Researcher: The target is dihydrodipicolinate reductase from Rhodobacterales, possibly just one domain of it: MRLSLGLSVLLVTAVPAMAEGWLSPEAFLARVAGKATIVTDAFGDRFGTEHFLPDRRVIWQYTADKSCLFGTWTPQRGAVCYSYDGGLENCLRYRPDGSGLTGVEWNSGVEGETYSLKIIDAPPPNCPGS

The starting binder is a nanobody, numbered sequentially along its chain: QVQLQESGGGLVQAGGSLRLSCAASGTIRSLYFIGWYRQAPGKERELVAGIYLRIFREYADSVKSRFTISRDNAKNTVYLQMNSLKPEDTAVYYCAASLRRDDTDTYWGQGTQVTVSS

Predicted complex (target, then binder):
């Protein structure tokens, strides 16, 4: 009798490809927690950075004048919704884009402008008047 | 100079929806502010919704969750989607823009009437 060593067919279980779609707010946070994002619009203009701090705190800094907005974010129906001092707000959904992210405005189910985000390691900014 | 042209106003029953549009004669993506104000008879003009510094939105408390501001920078157009309209939303709606954060010059459209009947 031949001892048949069973050839283990390693079925590479394809991890179900998550549809190339939106990151959950939690998956987004996992990528940016303790880091910053350089934000560029669809026309190639860099105009600010978002710094992600503990307890869902954020600091936005404008590129042109270095002024800051302080705020928080919350998850809302799969979007990341920012709320800053002075009542300023925006909601975005994010998807992977190379080593960075694409962000798309998503306010009350309405898709808006698209942004490119580069994730960087940077300390929180020095903000005027803080 | 920025010229602003509103459209989309009209008469609607309470609970209905309208979408206002504001077409600008020039590029809007670099404006400090572009948005919507309203003025009801006998009342002061008030902010309804605005986009600040290309990305950030502000809404009056009375319209939060019902109204959504958006824009199309390629078309130089800003929109106000108004849902769940109430008689209290009856006003002339104005598109407005400012070039800089400390700019005292505000450019205004002609206004469009929104009337919400019960």
């Amino acid at each position: 009798m031949r001892l048949s060593l069973g050839l283990s067919v390693l079925l590479v279980t394809a991890v179900p490809a998550m549809a190339e779609g939106w990151l959950s707010p939690e998956a987004f946070l996992a990528r940016v927690a303790g880091k910053a994002t350089i934000v560029t619009d669809a026309f190639g203009d860099r105009f600010g950075t978002e710094h992600f701090l503990p307890d869902r705190r954020v600091i936005w800094q404008y590129t042109a004048d270095k002024s800051c907005l302080f705020g928080t974010w919350t998850p809302q129906r799969g979007a990341v919704c920012y709320s800053y001092d002075g009542g300023l707000e925006n909601c975005l959904r994010y998807r992977p884009d190379g080593s960075g992210l694409t962000g798309v405005e998503w306010n009350s189910g309405v898709e808006g402008e698209t942004y490119s985000l580069k994730i960087i390691d940077a300390p929180p900014p020095n903000c005027p008047g803080s | 100079q920025v010229q602003l042209q509103e459209s989309g106003g009209g008469l609607v029953q309470a609970g209905g929806s309208l979408r206002l549009s504001c077409a600008a004669s020039g590029t809007i993506r670099s404006l400090y502010f572009i948005g919507w104000y309203r003025q009801a008879p006998g009342k002061e003009r008030e902010l309804v919704a605005g986009i600040y510094l290309r990305i950030f939105r502000e809404y009056a408390d009375s319209v939060k969750s019902r109204f959504t501001i958006s824009r199309d920078n390629a078309k130089n157009t800003v929109y106000l989607q108004m849902n769940s309209l109430k008689p209290e939303d009856t006003a002339v709606y104005y598109c407005a823009a400012s070039l800089r954060r400390d700019d005292t010059d505000t450019y205004w459209g002609q206004g469009t009437q929104v009337t919400v009947s019960s």

Modeller: All structures and binding outcomes here are model predictions, not measurements.

Researcher: Is the binder's I55L variant likely to gain or lose affinity?

Modeller: Likely neither; predicted affinity holds. In CDR2, leucine keeps isoleucine's packing against target F47 and Y115 and its backbone hydrogen bond to N90, and also reaches W60. Similar hydrophobic side chains seem interchangeable here. The starting design remains the reference for comparison.

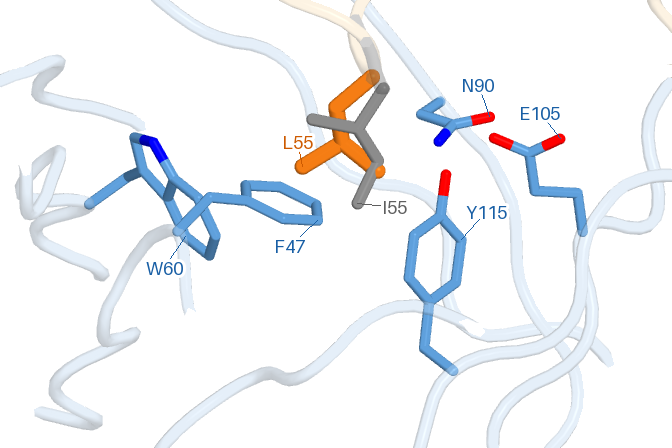
I55L near target F47, W60 and Y115, with the old side chain gray, the new one orange and target residues blue. Here and below, any dashes link polar atoms that lie close in one sampled model; only those that persist from model to model count as bonds in the text.

Researcher: What happens to affinity when R57S is introduced?

Modeller: Predicted affinity falls. This CDR2 arginine lies against target E89 and N90, with a backbone hydrogen bond to E89, a hydrogen bond to N90 and a salt bridge to E105. The variant cannot be placed reliably, but serine presumably lacks the necessary reach and charge. R57 stays.

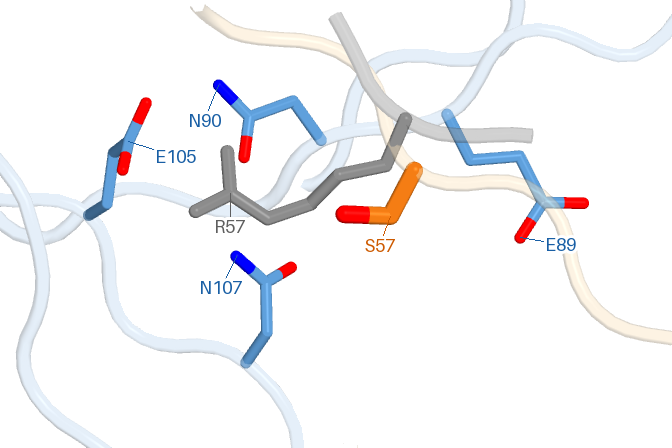
R57S with target E89, N90 and E105.

Researcher: What is your best estimate for F56G: does it strengthen, weaken or preserve binding?

Modeller: It strengthens it greatly, by this estimate. F56 in CDR2 sits on a hydrophobic patch of target W60, Y62, L69, Y84 and L88, whereas glycine only grazes L88, E89 and N90. The binder shifts: in CDR1, S30 now meets target D41 and F43, and Y32 meets F47. Binder R29 and R54 lose their salt bridges to D41, and L53 leaves Y62. Removing the ring, or adding backbone flexibility, may let the loop settle better. This becomes the reference.

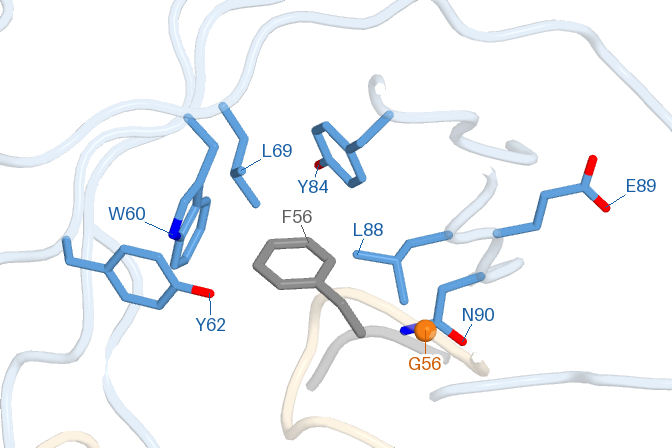
F56G with target W60, Y62, L69, Y84 and L88.

Researcher: What happens to binding in the S30R+L53K variant?

Modeller: It is predicted to go up. Position 30 keeps target F43 but leaves D41. In CDR2, L53 touched target F47, E113 and Y115; lysine keeps F47 and forms a salt bridge with D41. Binder R29 also gains one with E113, though some packing elsewhere is lost. Positive charge plausibly suits this acidic area, but neither substitution can be credited alone. Both enter the reference.

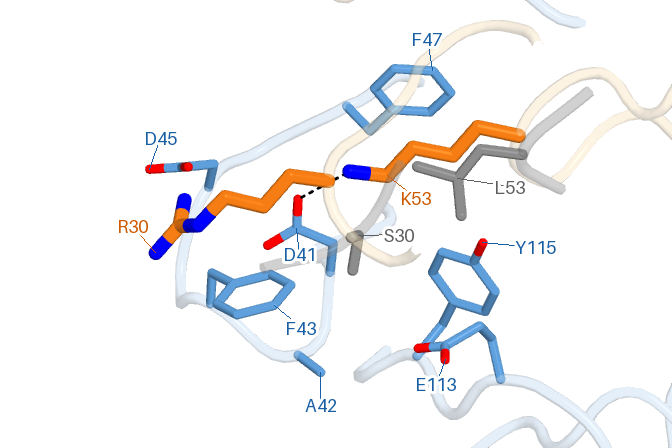
S30R+L53K with target D41, F43, F47 and E113.

Researcher: Does K53R+R54S improve complementarity at the interface?

Modeller: No, modelled binding worsens sharply. R53 keeps the target D41 salt bridge and adds one to D45. In the reference, CDR2's R54 rests against target F47, W60, L92 and Y115, pairs with E50, and hydrogen-bonds through its backbone to N90 and Y115. Serine retains only the F47 contact and the Y115 bond. Vacating that site probably outweighs the new salt bridge, although the substitutions are not separated. Neither is kept.

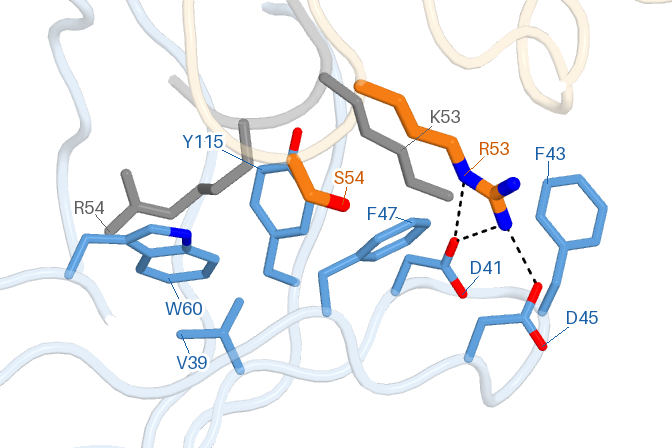
K53R+R54S with target D41, D45, F47, W60 and Y115.

Researcher: Is R30Y+R54P expected to increase affinity?

Modeller: No; a large decrease is expected, and no dependable pose emerges. R30's contact with target F43 is modest, so I suspect position 54 more. Proline cannot pair with target E50, and it restricts the backbone. The reference stands.

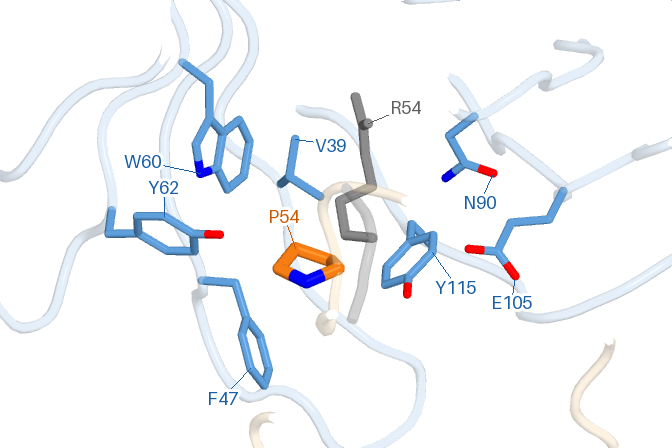
The R54P substitution with target F47, W60, N90 and Y115.

Researcher: On the present reference, is I55L likely to gain or lose affinity?

Modeller: Likely neither, by the prediction. With the binder repositioned, I55 occupies the target patch that F56 once held: W60, Y62, L69, Y84 and L88. That handover may explain why the phenylalanine was dispensable. Leucine covers the same patch apart from L88, apparently well enough. The reference keeps I55.

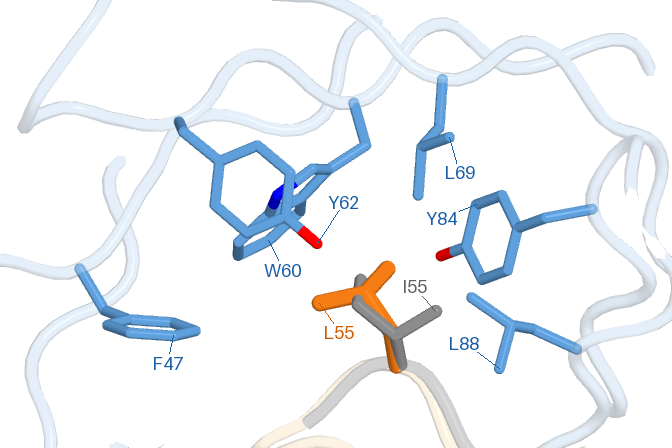
I55L with target W60, Y62, L69, Y84 and L88.

Researcher: What happens to affinity with I55F?

Modeller: It falls in the model. Phenylalanine touches the same target residues as isoleucine, but binder R57 loses its backbone hydrogen bond with target E89. The larger ring may nudge the loop out of alignment with that strand. It is not adopted.

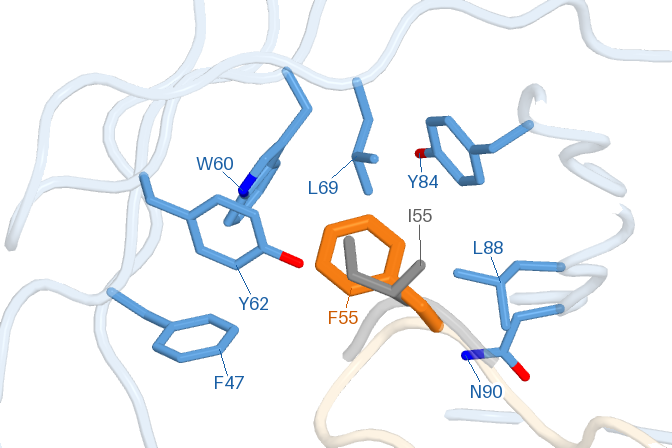
I55F with target W60, Y62, L69, Y84 and L88.

Researcher: Would you estimate that R30K+G56L strengthens, weakens or preserves binding?

Modeller: It weakens it greatly, by this estimate, leaving the pose uncertain. Lysine preserves the charge at position 30, beside target F43. Leucine adds bulk where glycine skims target L88, E89 and N90, so crowding there is the likelier cause, though unproven. Both are discarded.

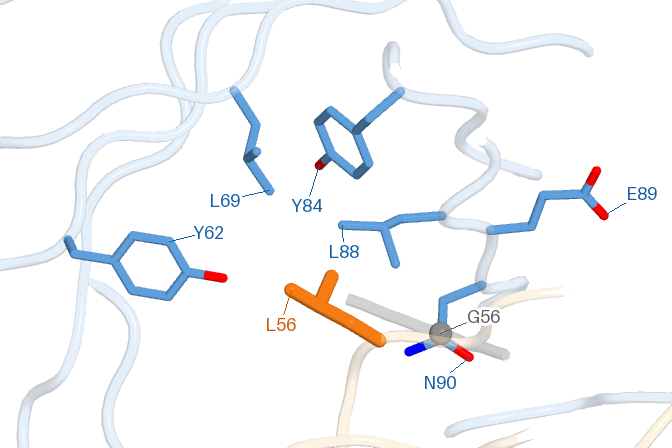
The G56L substitution with target L88, E89 and N90.

Researcher: What happens to binding in the R54E variant?

Modeller: Predicted binding goes down steeply, with no trustworthy pose. Arginine offers a long chain to target F47, W60, L92 and Y115, and a positive tip to E50. Glutamate is shorter and would probably repel E50. This lone substitution is the clearest evidence for R54, which stays.

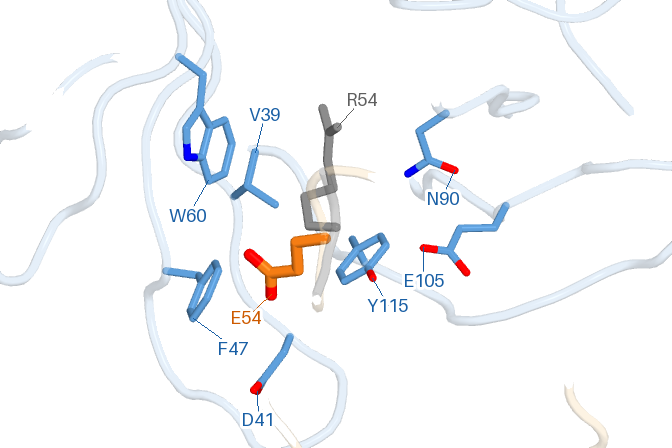
R54E with target F47, W60, N90 and Y115.

Researcher: Does R29S+I55V improve complementarity?

Modeller: No, computed binding is about unchanged. Serine in CDR1 still touches target E113 but gives up arginine's salt bridge to it and the packing on F43. Valine holds the hydrophobic patch except for Y62. Those lost contacts seem inessential, and the reference is unchanged.

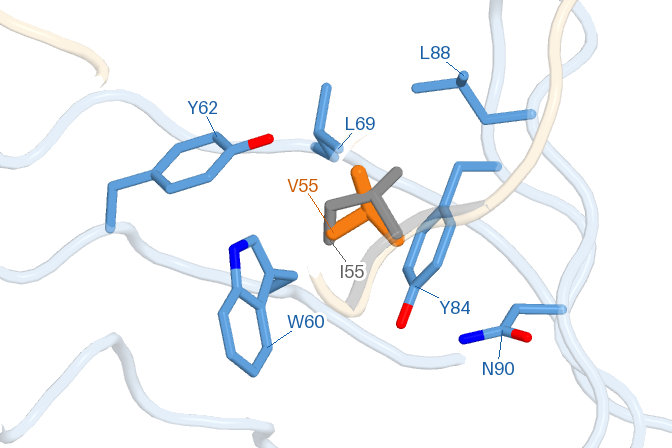
The I55V substitution with target W60, Y62, L69, Y84 and L88.

Researcher: Is Y32R+I55N expected to increase affinity?

Modeller: No; a large decrease is expected, and the binder finds no convincing placement. Y32 rests on target F47 and Y62, and I55 on the hydrophobic patch. Putting charged or polar groups against these surfaces is probably costly, but either substitution could be responsible. Neither carries forward.

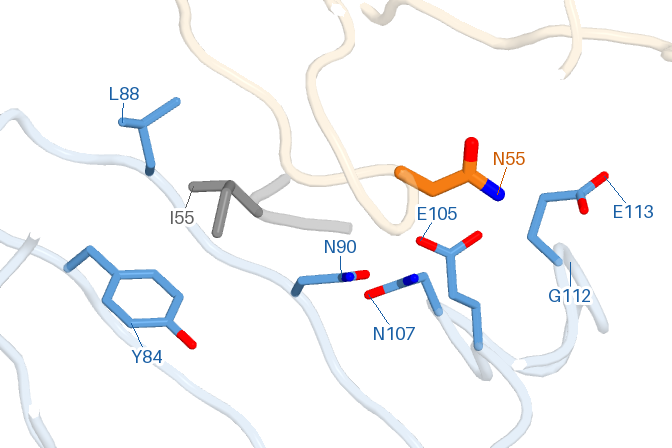
The I55N substitution, with the variant laid onto the reference pose, near target Y84, L88 and N90.

Researcher: Is I55V alone likely to gain or lose affinity?

Modeller: Likely neither; modelled affinity holds. Valine again keeps target W60, L69, Y84 and L88 while missing Y62, and framework R71 loses a salt bridge with target E113. The patch appears to tolerate a smaller aliphatic residue. I55 remains in the reference.

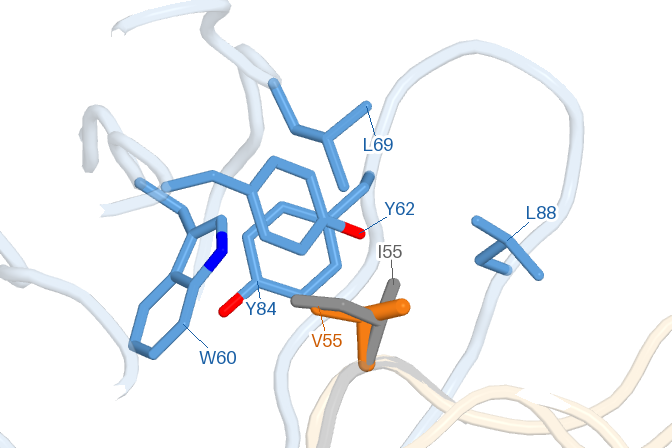
I55V with target W60, Y62, L69, Y84 and L88.

Researcher: What happens to affinity when R54P+R57N is introduced?

Modeller: Predicted affinity falls a long way. Proline still meets target F47, W60 and Y115 and keeps the backbone bond to N90, but loses L92, the E50 salt bridge and the backbone bond to Y115. N57 merely brushes L88 and E89, without R57's backbone bond. Binder R29 trades target E113 for D45, K53 pairs with E113, and R30 leaves F43. The new salt bridges apparently cannot compensate for the loosened CDR2. The reference stands.

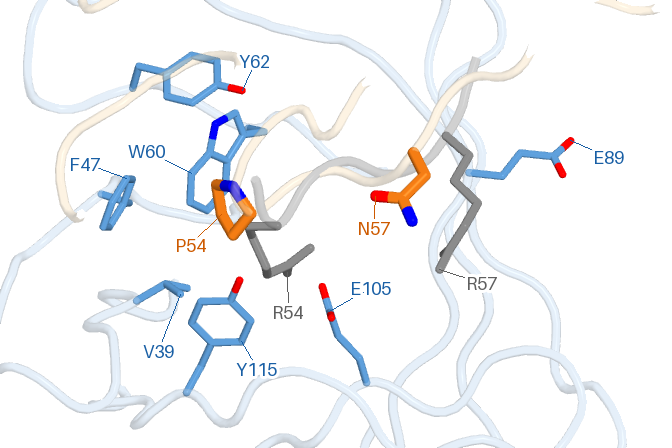
R54P+R57N with target F47, W60, E89 and Y115.

Researcher: What is your best estimate for I55L+E58K: stronger, weaker or preserved binding?

Modeller: Stronger, by this estimate. Leucine again covers the patch without target L88. In CDR2, E58 touched only L88; lysine lies along target G86, G87 and L88 and hydrogen-bonds to the G86 backbone. Since I55L alone changed little on this reference, E58K probably supplies the gain, its amine being able to donate to a backbone carbonyl. The pair becomes the reference.

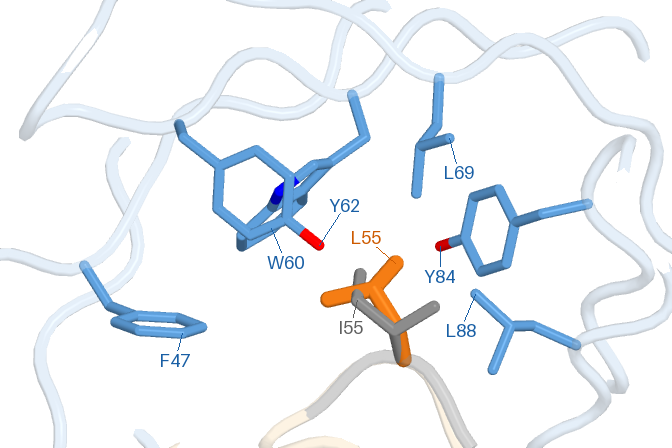
The I55L substitution with target W60, Y62, L69, Y84 and L88.

Researcher: What happens to binding in the G56L+R57Q variant?

Modeller: It is predicted to drop sharply, and the pose is unresolved. G56 sits close to target L88, E89 and N90, while R57 bonds to the E89 backbone. Leucine may crowd that strand, as suspected earlier, but losing arginine could also contribute. Neither is retained.

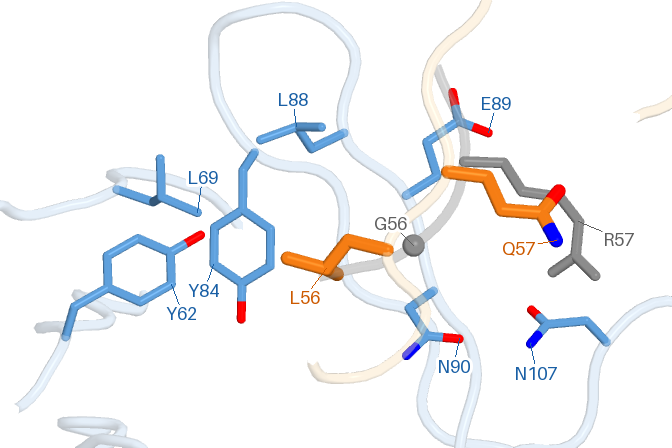
G56L+R57Q with target L88, E89 and N90.

Researcher: Which design is best overall?

Modeller: The one carrying S30R+L53K+I55L+F56G+E58K, with a confidently modelled interface and far better predicted binding than the start: QVQLQESGGGLVQAGGSLRLSCAASGTIRRLYFIGWYRQAPGKERELVAGIYKRLGRKYADSVKSRFTISRDNAKNTVYLQMNSLKPEDTAVYYCAASLRRDDTDTYWGQGTQVTVSS

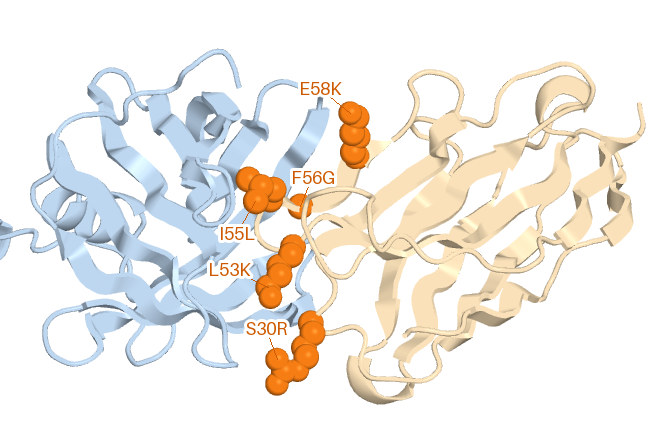
The final complex, with the target pale blue, the binder pale orange and side chains that differ from the start as orange spheres.

Researcher: What does this target want from a binder?

Modeller: The predictions favor an interface built around CDR2. Binder position 54 suits arginine, which packs against target F47, W60, L92 and Y115 and pairs with E50. Position 55 suits leucine, isoleucine or valine on the patch around W60, L69 and Y84. Glycine at 56 appears to leave the loop room, R57 bonds to the E89 backbone, and lysine at 58 reaches G86.

Around that core, they favor binder K53 beside target D41, together with R30 on F43, and retaining Y32 against F47 and Y62. CDR3's R101 also pairs with target D65, though it was never varied, while R29 looks replaceable.

They disfavor replacing R54 or R57, phenylalanine at 55 and bulk at 56. Polar replacements at 32 and 55 also look risky, on the evidence of their combination alone.